ChaB, a cation transport regulator, offers a chemically mixed site: lysine, arginine and glutamate side chains lie among tryptophans and small polar groups, mostly on helices and strands. A binder has to cover the nonpolar surface while accommodating the charges beside it. The binder here is a nanobody, numbered sequentially along its chain. All structures and binding effects are predictions, and none of these designs has been made or tested.

Target sequence: MPYKKTDDLPSAVKDNLPDHAQEIYMAAFNNAWEEYRNPEKRRDDASHEETAHRVAWAAVKNKYEKDEETGNWKKKSE

Starting nanobody: QVQLVESGGGLVQVGGSLRLSCVVSGSISVVLQIGWYRQAPGKRREMVADIDFDGDTTYAGSVKGRFTISRDNAKKTSYLQMNNVKPEDTGVYYCRLLSDGDYWGQGTQVTVSS

Modelled complex:
Amino acid sequence: MPYKKTDDLPSAVKDNLPDHAQEIYMAAFNNAWEEYRNPEKRRDDASHEETAHRVAWAAVKNKYEKDEETGNWKKKSE
Amino acid sequence: QVQLVESGGGLVQVGGSLRLSCVVSGSISVVLQIGWYRQAPGKRREMVADIDFDGDTTYAGSVKGRFTISRDNAKKTSYLQMNNVKPEDTGVYYCRLLSDGDYWGQGTQVTVSS
């Protein structure tokens, strides 16, 4: 189900990602969720939600990476 | 309810090897990342290694080349292979799961002796 604000995101995301990365996560999740709402498809809600989370996580990793010294997430230098 | 149980800790000699396991049980909707953290007495808990759902790994600089993280999705288990251990590797090792929540195990003690 789509998220209305970053405060609604899972604690795994809120507690570990910086604010901008959380915005990326939410936008990518909501877009993936909407994409999989095709009415002709056989719907698998557990697979649907899992896919949206994985798409969102991958979208964050395009811009952010884990700092090997601190373990915190930082914007990629590229 | 989600539970993480670490095992495989113990006493190991400097230069030796040890393999830690983390078994995840309970109902979870997705695994985004599994990680290993450690805490030595008087120090902050620090990241050791993690592996995400697509297999990408991240290692702390202090363990690169010595430790290897892996997972077995069918068994819902993560492994930390610790080779060529040093005294500074002593501490409590915690498994961490990033999922629909942020979950921690109870920890397993690793003690490196000379």
């Amino acid at each position: 189900m789509p998220y209305k604000k970053t405060d609604d995101l899972p604690s795994a995301v809120k507690d570990n990602l910086p604010d901008h990365a959380q915005e990326i996560y939410m936008a990518a999740f909501n877009n993936a969720w909407e994409e999989y709402r095709n009415p002709e498809k056989r719907r698998d809600d557990a697979s649907h939600e899992e896919t949206a989370h994985r798409v969102a996580w991958a979208a964050v990793k395009n811009k952010y990476e884990k700092d090997e010294e601190t373990g915190n997430w930082k914007k990629k230098s590229e | 309810q989600v539970q993480l149980v670490e095992s495989g800790g113990g006493l190991v000699q400097v230069g030796g090897s040890l393999r830690l396991s983390c078994v995840v049980s309970g109902s979870i909707s997705v695994v985004l990342q599994i990680g290993w953290y450690r805490q030595a007495p008087g120090k902050r808990r620090e990241m050791v290694a993690d592996i995400d759902f697509d297999g990408d790994t991240t290692y702390a600089g202090s363990v690169k080349g010595r430790f290897t993280i892996s997972r077995d999705n069918a068994k819902k288990t993560s492994y930390l292979q610790m080779n060529n251990v040093k005294p500074e590797d002593t501490g409590v090792y915690y498994c961490r799961l990033l999922s629909d929540g942020d979950y921690w195990g109870q920890g397993t003690q690793v003690t490196v002796s000379s």

Each step mutates the baseline, the best design so far. Mutations are always in the binder, and ChaB residues are marked as the target's.

## Step 1: Positions 52 and 99

Asp52Phe with Ser99His is predicted to impair binding severely. In CDR2, Asp52 forms a salt bridge with target Lys61, which phenylalanine cannot replace; in CDR3, Ser99 only grazes target Ala12. The variant has no reliable pose, and either larger side chain could be responsible.

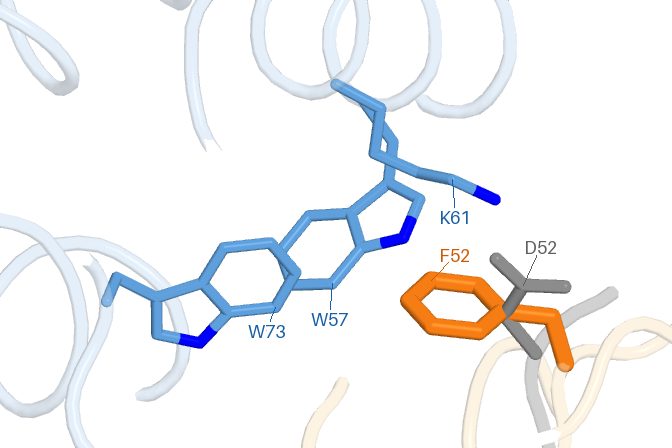
Asp52Phe overlaid on the baseline pose near target Trp57, Lys61 and Trp73, with the old side chain gray, the new orange and the target blue. Here and below, any dashes link polar atoms that lie close in one sampled model; the text follows the consensus of the predictions, so the two can differ.

## Step 2: Positions 50 and 98

Asp50Ser plus Leu98Phe is computed to be unfavorable. Serine gives up Asp50's salt bridge to target Lys66, while phenylalanine adds bulk where Leu98 rests against target Ala12 and Asn16. No dependable pose emerges to tell these effects apart.

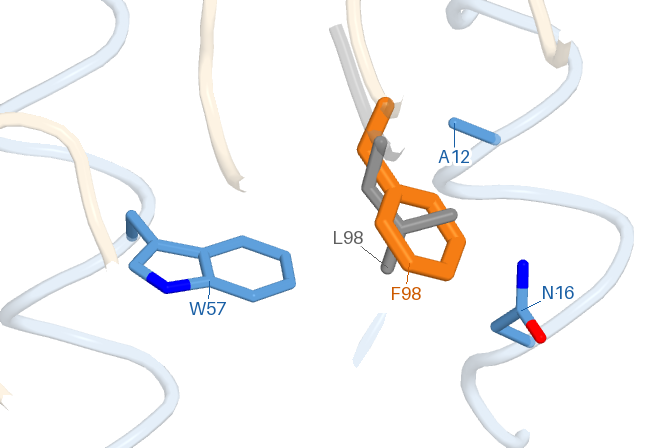
Leu98Phe beside target Ala12, Asn16 and Trp57.

## Step 3: Positions 101 and 102

Together, Gly101Leu and Asp102Leu are predicted to impair binding greatly. Gly101 brushes target Ser11 and Ala12. Asp102 sits near the like charge of target Asp15 but hydrogen-bonds to target Asn16. Losing that bond may outweigh any relief of repulsion, though the variant's pose is uncertain.

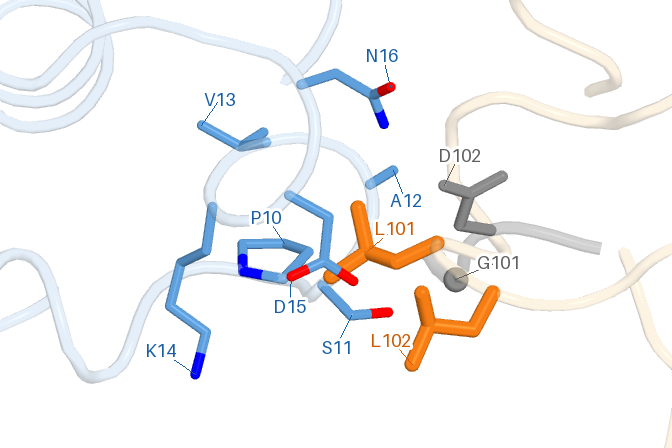
Gly101Leu and Asp102Leu overlaid on the baseline pose along target Pro10 to Asn16.

## Step 4: Positions 29 and 100

Ser29Leu with Asp100Thr is predicted to improve binding and becomes the baseline. Both original residues hardly reach the target. Now Leu29 in CDR1 lies against target Glu49, while Thr100 meets target Pro10 and His53 and makes a backbone-to-backbone hydrogen bond with target Ala12. The added packing plausibly outweighs Leu98's lost contact with target Asn16.

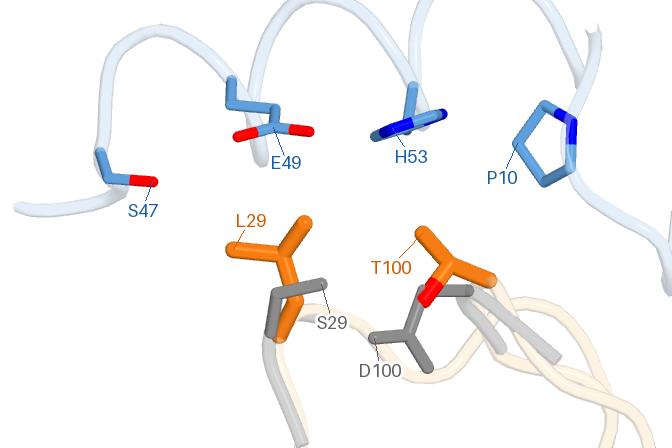
Ser29Leu and Asp100Thr among target Pro10, Ser47, Glu49 and His53.

## Step 5: Positions 53 and 101

Phe53Glu with Gly101Leu is computed to be highly unfavorable. Glutamate replaces a ring lying against target Arg54 and Trp57, and leucine stiffens CDR3 near target Ser11 and Ala12. It also puts a third consecutive acid between binder Asp52 and Asp54, a possible cause that the unresolved pose cannot confirm.

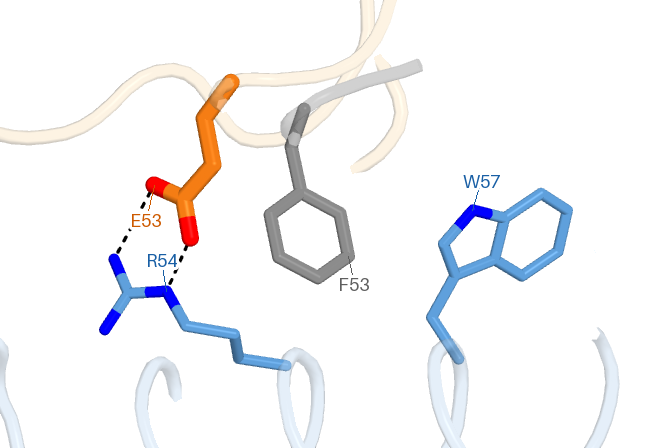
Phe53Glu near target Arg54 and Trp57.

## Step 6: Positions 31 and 100

Val31Ile and Thr100Leu leave predicted binding about the same, so the baseline stays. Position 31 has no steady contact either way, and binder Asp56 gains contact with target Lys61. Leu100 keeps threonine's packing and backbone bond, suggesting that the hydroxyl is dispensable.

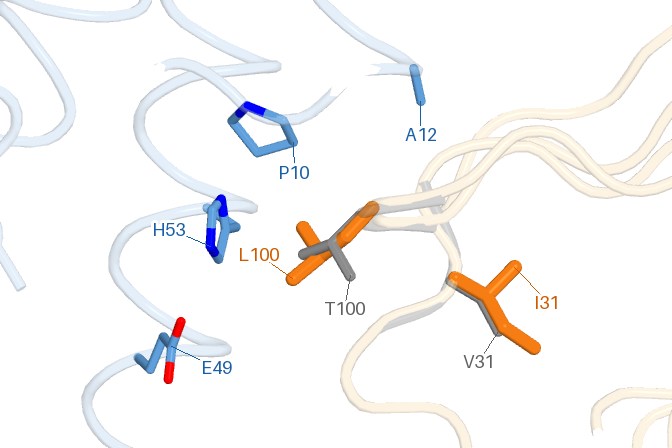
Thr100Leu and Val31Ile, with target Pro10, Ala12, Glu49 and His53.

## Step 7: Positions 31 and 101

Val31Ile with Gly101Leu is computed to be roughly neutral and is not kept. Ile31 just reaches target Arg54, and Leu101 skims target Ser11 and Ala12 as glycine does. Leucine thus seems tolerated here, pointing to its partner mutations as the trouble in steps 3 and 5.

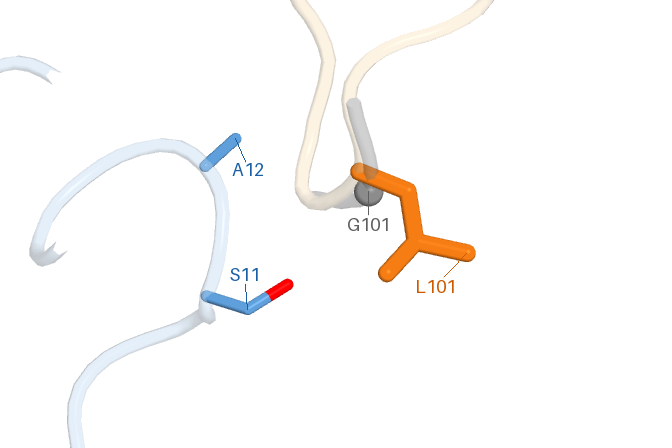
Gly101Leu next to target Ser11 and Ala12.

## Step 8: Positions 52 and 59

For Asp52Asn with Tyr59Leu, the computed effect is very unfavorable. Asp52 now hydrogen-bonds to target Trp57 as well as pairing with target Lys61; asparagine keeps its shape but not its charge. Tyr59 scarcely contacts target Glu68, though it may support CDR2. Without a credible pose, the cause stays open.

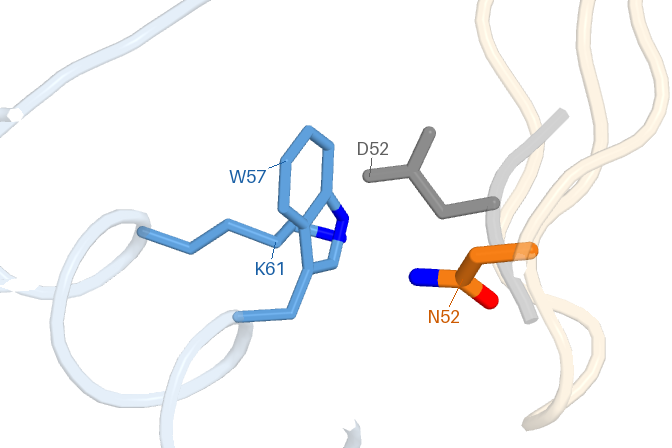
Asp52Asn beside target Trp57 and Lys61.

## Step 9: Positions 53 and 98

Phe53Asn and Leu98Trp are predicted to impair binding sharply. Where Leu98 contacts target Trp57, tryptophan also reaches target Ala12, Asn16 and Trp73 and hydrogen-bonds to the Ala12 backbone. However, Asn53 largely loses phenylalanine's hold on target Arg54 and Trp57, and binder Asp52 stops packing against target Lys61. More contact in one loop apparently fails to offset losses in another.

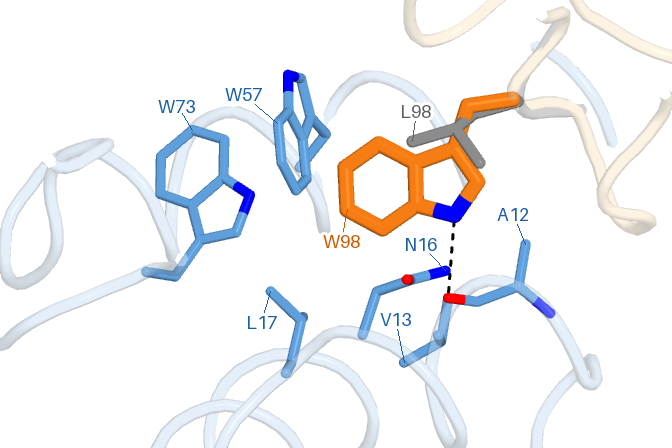
Leu98Trp among target Ala12, Asn16, Trp57 and Trp73.

## Step 10: Positions 32 and 102

Leu32Pro with Asp102Asn carries a large predicted penalty and yields no trustworthy pose. Leu32 covers target His53 and Trp57; proline is shorter and constrains the CDR1 backbone. Asp102 contacts target Ala12 and bonds to target Asn16, and neutralizing it may weaken that bond.

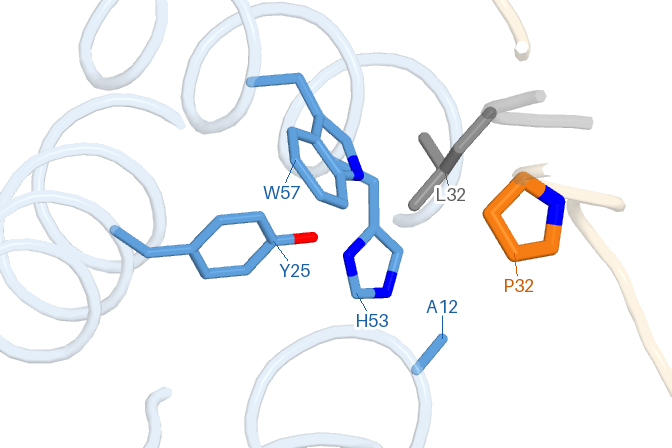
Leu32Pro with target Ala12, Tyr25, His53 and Trp57.

## Step 11: Positions 98 and 100

Leu98Gln plus Thr100Tyr is computed to be strongly unfavorable. Glutamine brings a polar amide to leucine's spot on target Trp57, and tyrosine may be too large for threonine's place by target Pro10 and His53. Both explanations are tentative, as no pose is well supported.

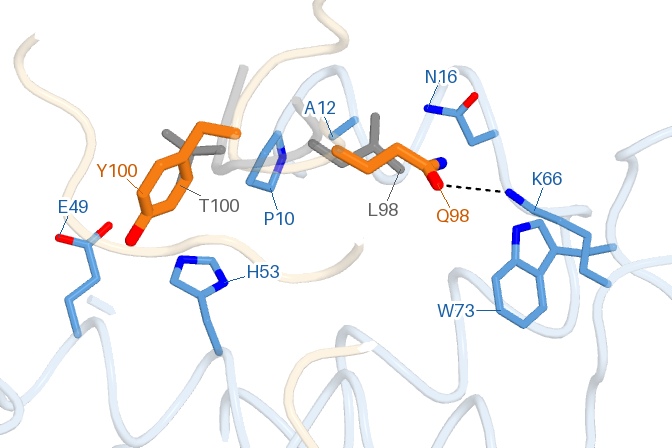
Leu98Gln and Thr100Tyr near target Pro10, Ala12, Asn16, His53 and Trp73.

## Step 12: Positions 52 and 53

Asp52Gly with Phe53Glu is predicted to improve binding, giving a new baseline. Gly52 surrenders aspartate's bonds to target Trp57 and Lys61, but binder Gln33 now hydrogen-bonds to both and touches target Trp73, leaving target Lys66. Glu53 trades aromatic packing for salt bridges to target Arg43 and Arg54, and binder Leu32 leaves target His53. Compared with step 5, removing the neighboring acid may give glutamate the room or charge balance it needs.

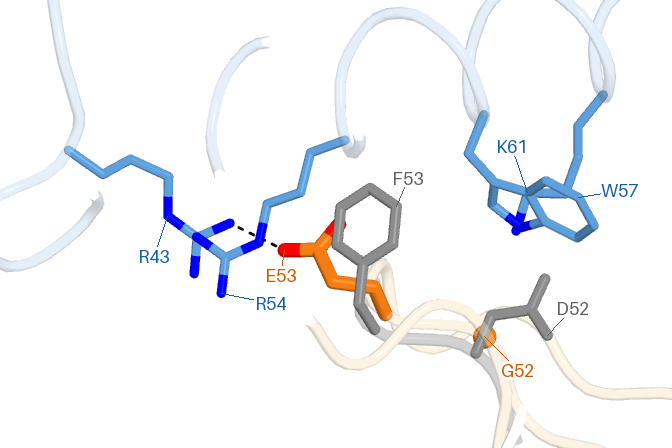
Asp52Gly and Phe53Glu facing target Arg43, Arg54, Trp57 and Lys61.

## Step 13: Positions 30 and 53

Val30Pro and Glu53Ile are predicted to impair binding heavily. Val30 lies against target Glu50, His53 and Arg54, and Glu53 supplies the arginine salt bridges. The variant docks differently, with Pro30 on target Asn30, Asn31 and Glu34 and Ile53 on target Ala27 and Ala28, suggesting that the original anchoring is lost.

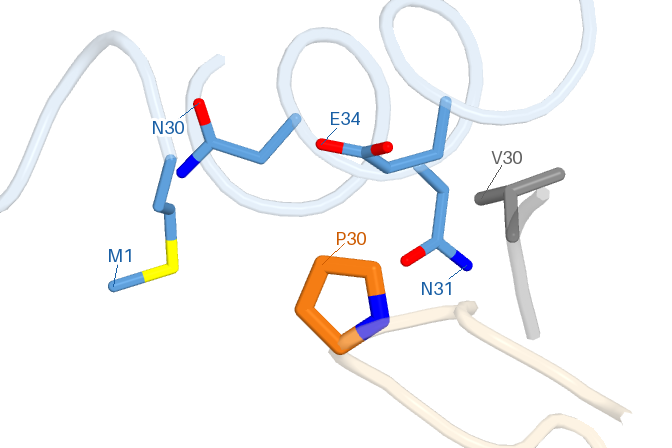
Val30Pro near target Asn30, Asn31 and Glu34, with the old binder overlaid on the new pose.

## Step 14: Positions 34 and 101

Ile34Met with Gly101Leu is computed to be favorable and is carried forward. Position 34 has no steady target contact before or after. Leu101 grazes target Ser11 in addition to Ala12, while binder Leu98 loses contact with that alanine. These contacts do not explain the gain.

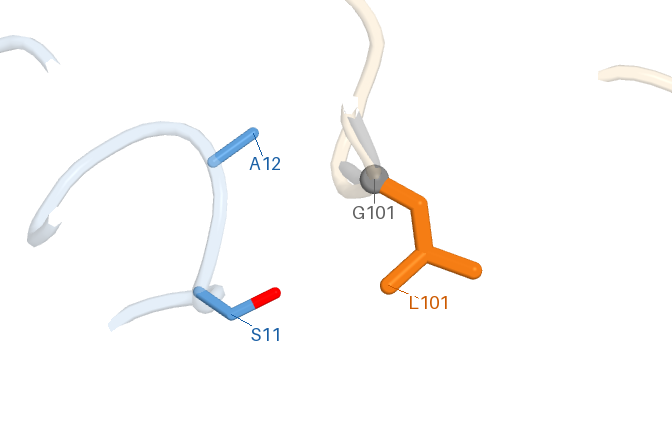
Gly101Leu alongside target Ser11 and Ala12.

## Step 15: Positions 53 and 100

Glu53Leu plus Thr100Arg is predicted to impair binding badly, with no convincing pose. Leucine cannot keep the salt bridge to target Arg54, and arginine brings a long, charged chain to the packing site at target Pro10 and His53. Either could be costly.

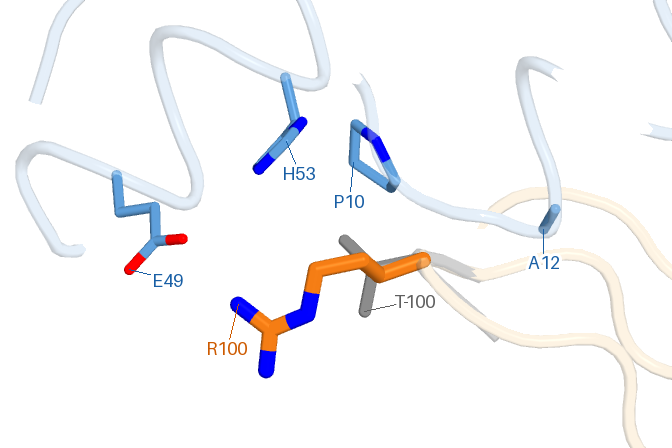
Thr100Arg overlaid on the baseline pose near target Pro10, Ala12, Glu49 and His53.

## Step 16: Positions 98 and 101

Leu98Asp with Leu101Pro is computed to be markedly unfavorable. Aspartate puts a charge where leucine covers target Trp57, and proline may distort CDR3 beside target Ser11 and Ala12. The pose is too uncertain to separate the two.

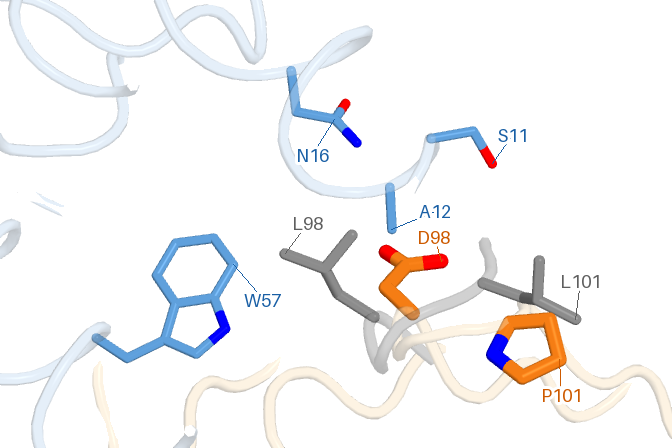
Leu98Asp and Leu101Pro with target Ser11, Ala12, Asn16 and Trp57.

## What the target wants

The best design comes from step 14 and carries Ser29Leu, Ile34Met, Asp52Gly, Phe53Glu, Asp100Thr and Gly101Leu. Its modelled interface is confident, and it is predicted to bind far better than the start.

Final nanobody: QVQLVESGGGLVQVGGSLRLSCVVSGSILVVLQMGWYRQAPGKRREMVADIGEDGDTTYAGSVKGRFTISRDNAKKTSYLQMNNVKPEDTGVYYCRLLSTLDYWGQGTQVTVSS

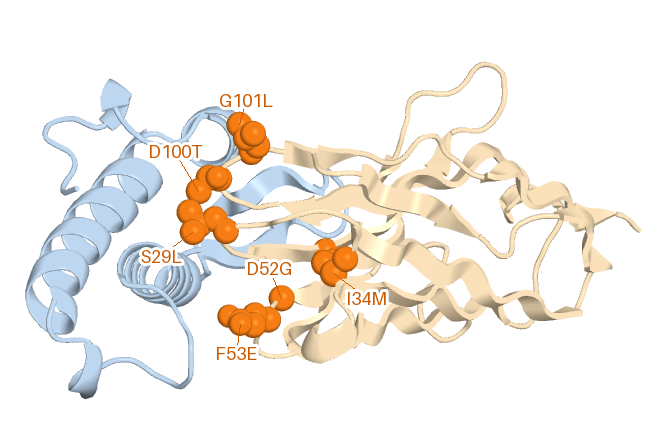
The final complex, with ChaB pale blue, the nanobody pale orange and the mutated side chains as orange spheres.

The predictions favor aliphatic side chains over the target's helices: binder Leu29 and Val30 at target Glu49, Glu50 and His53, and binder Leu32 and Leu98 on target Trp57. Position 100 suits threonine or leucine, which pack against target Pro10 and His53 and keep the backbone bond to target Ala12.

Around this packing, the models favor matched polar groups. Binder Glu53, introduced together with Gly52, pairs with target Arg54, binder Asp54 with target Lys61, and framework Lys64 with target Glu68. Binder Gln33 hydrogen-bonds to target Trp57 and Lys61, and binder Arg96 and Asp102 to target Asn16. On the strands, binder Tyr37, Met47, Asp50 and Thr58 surround target Lys66.

Since every mutation comes in a pair, the cautions are provisional. The predictions disfavor proline at 30, 32 or 101, aromatic or polar replacements for Leu98, tyrosine or arginine at 100, loss of the acid at 50, 53 or 102, and Glu53 while Asp52 remains.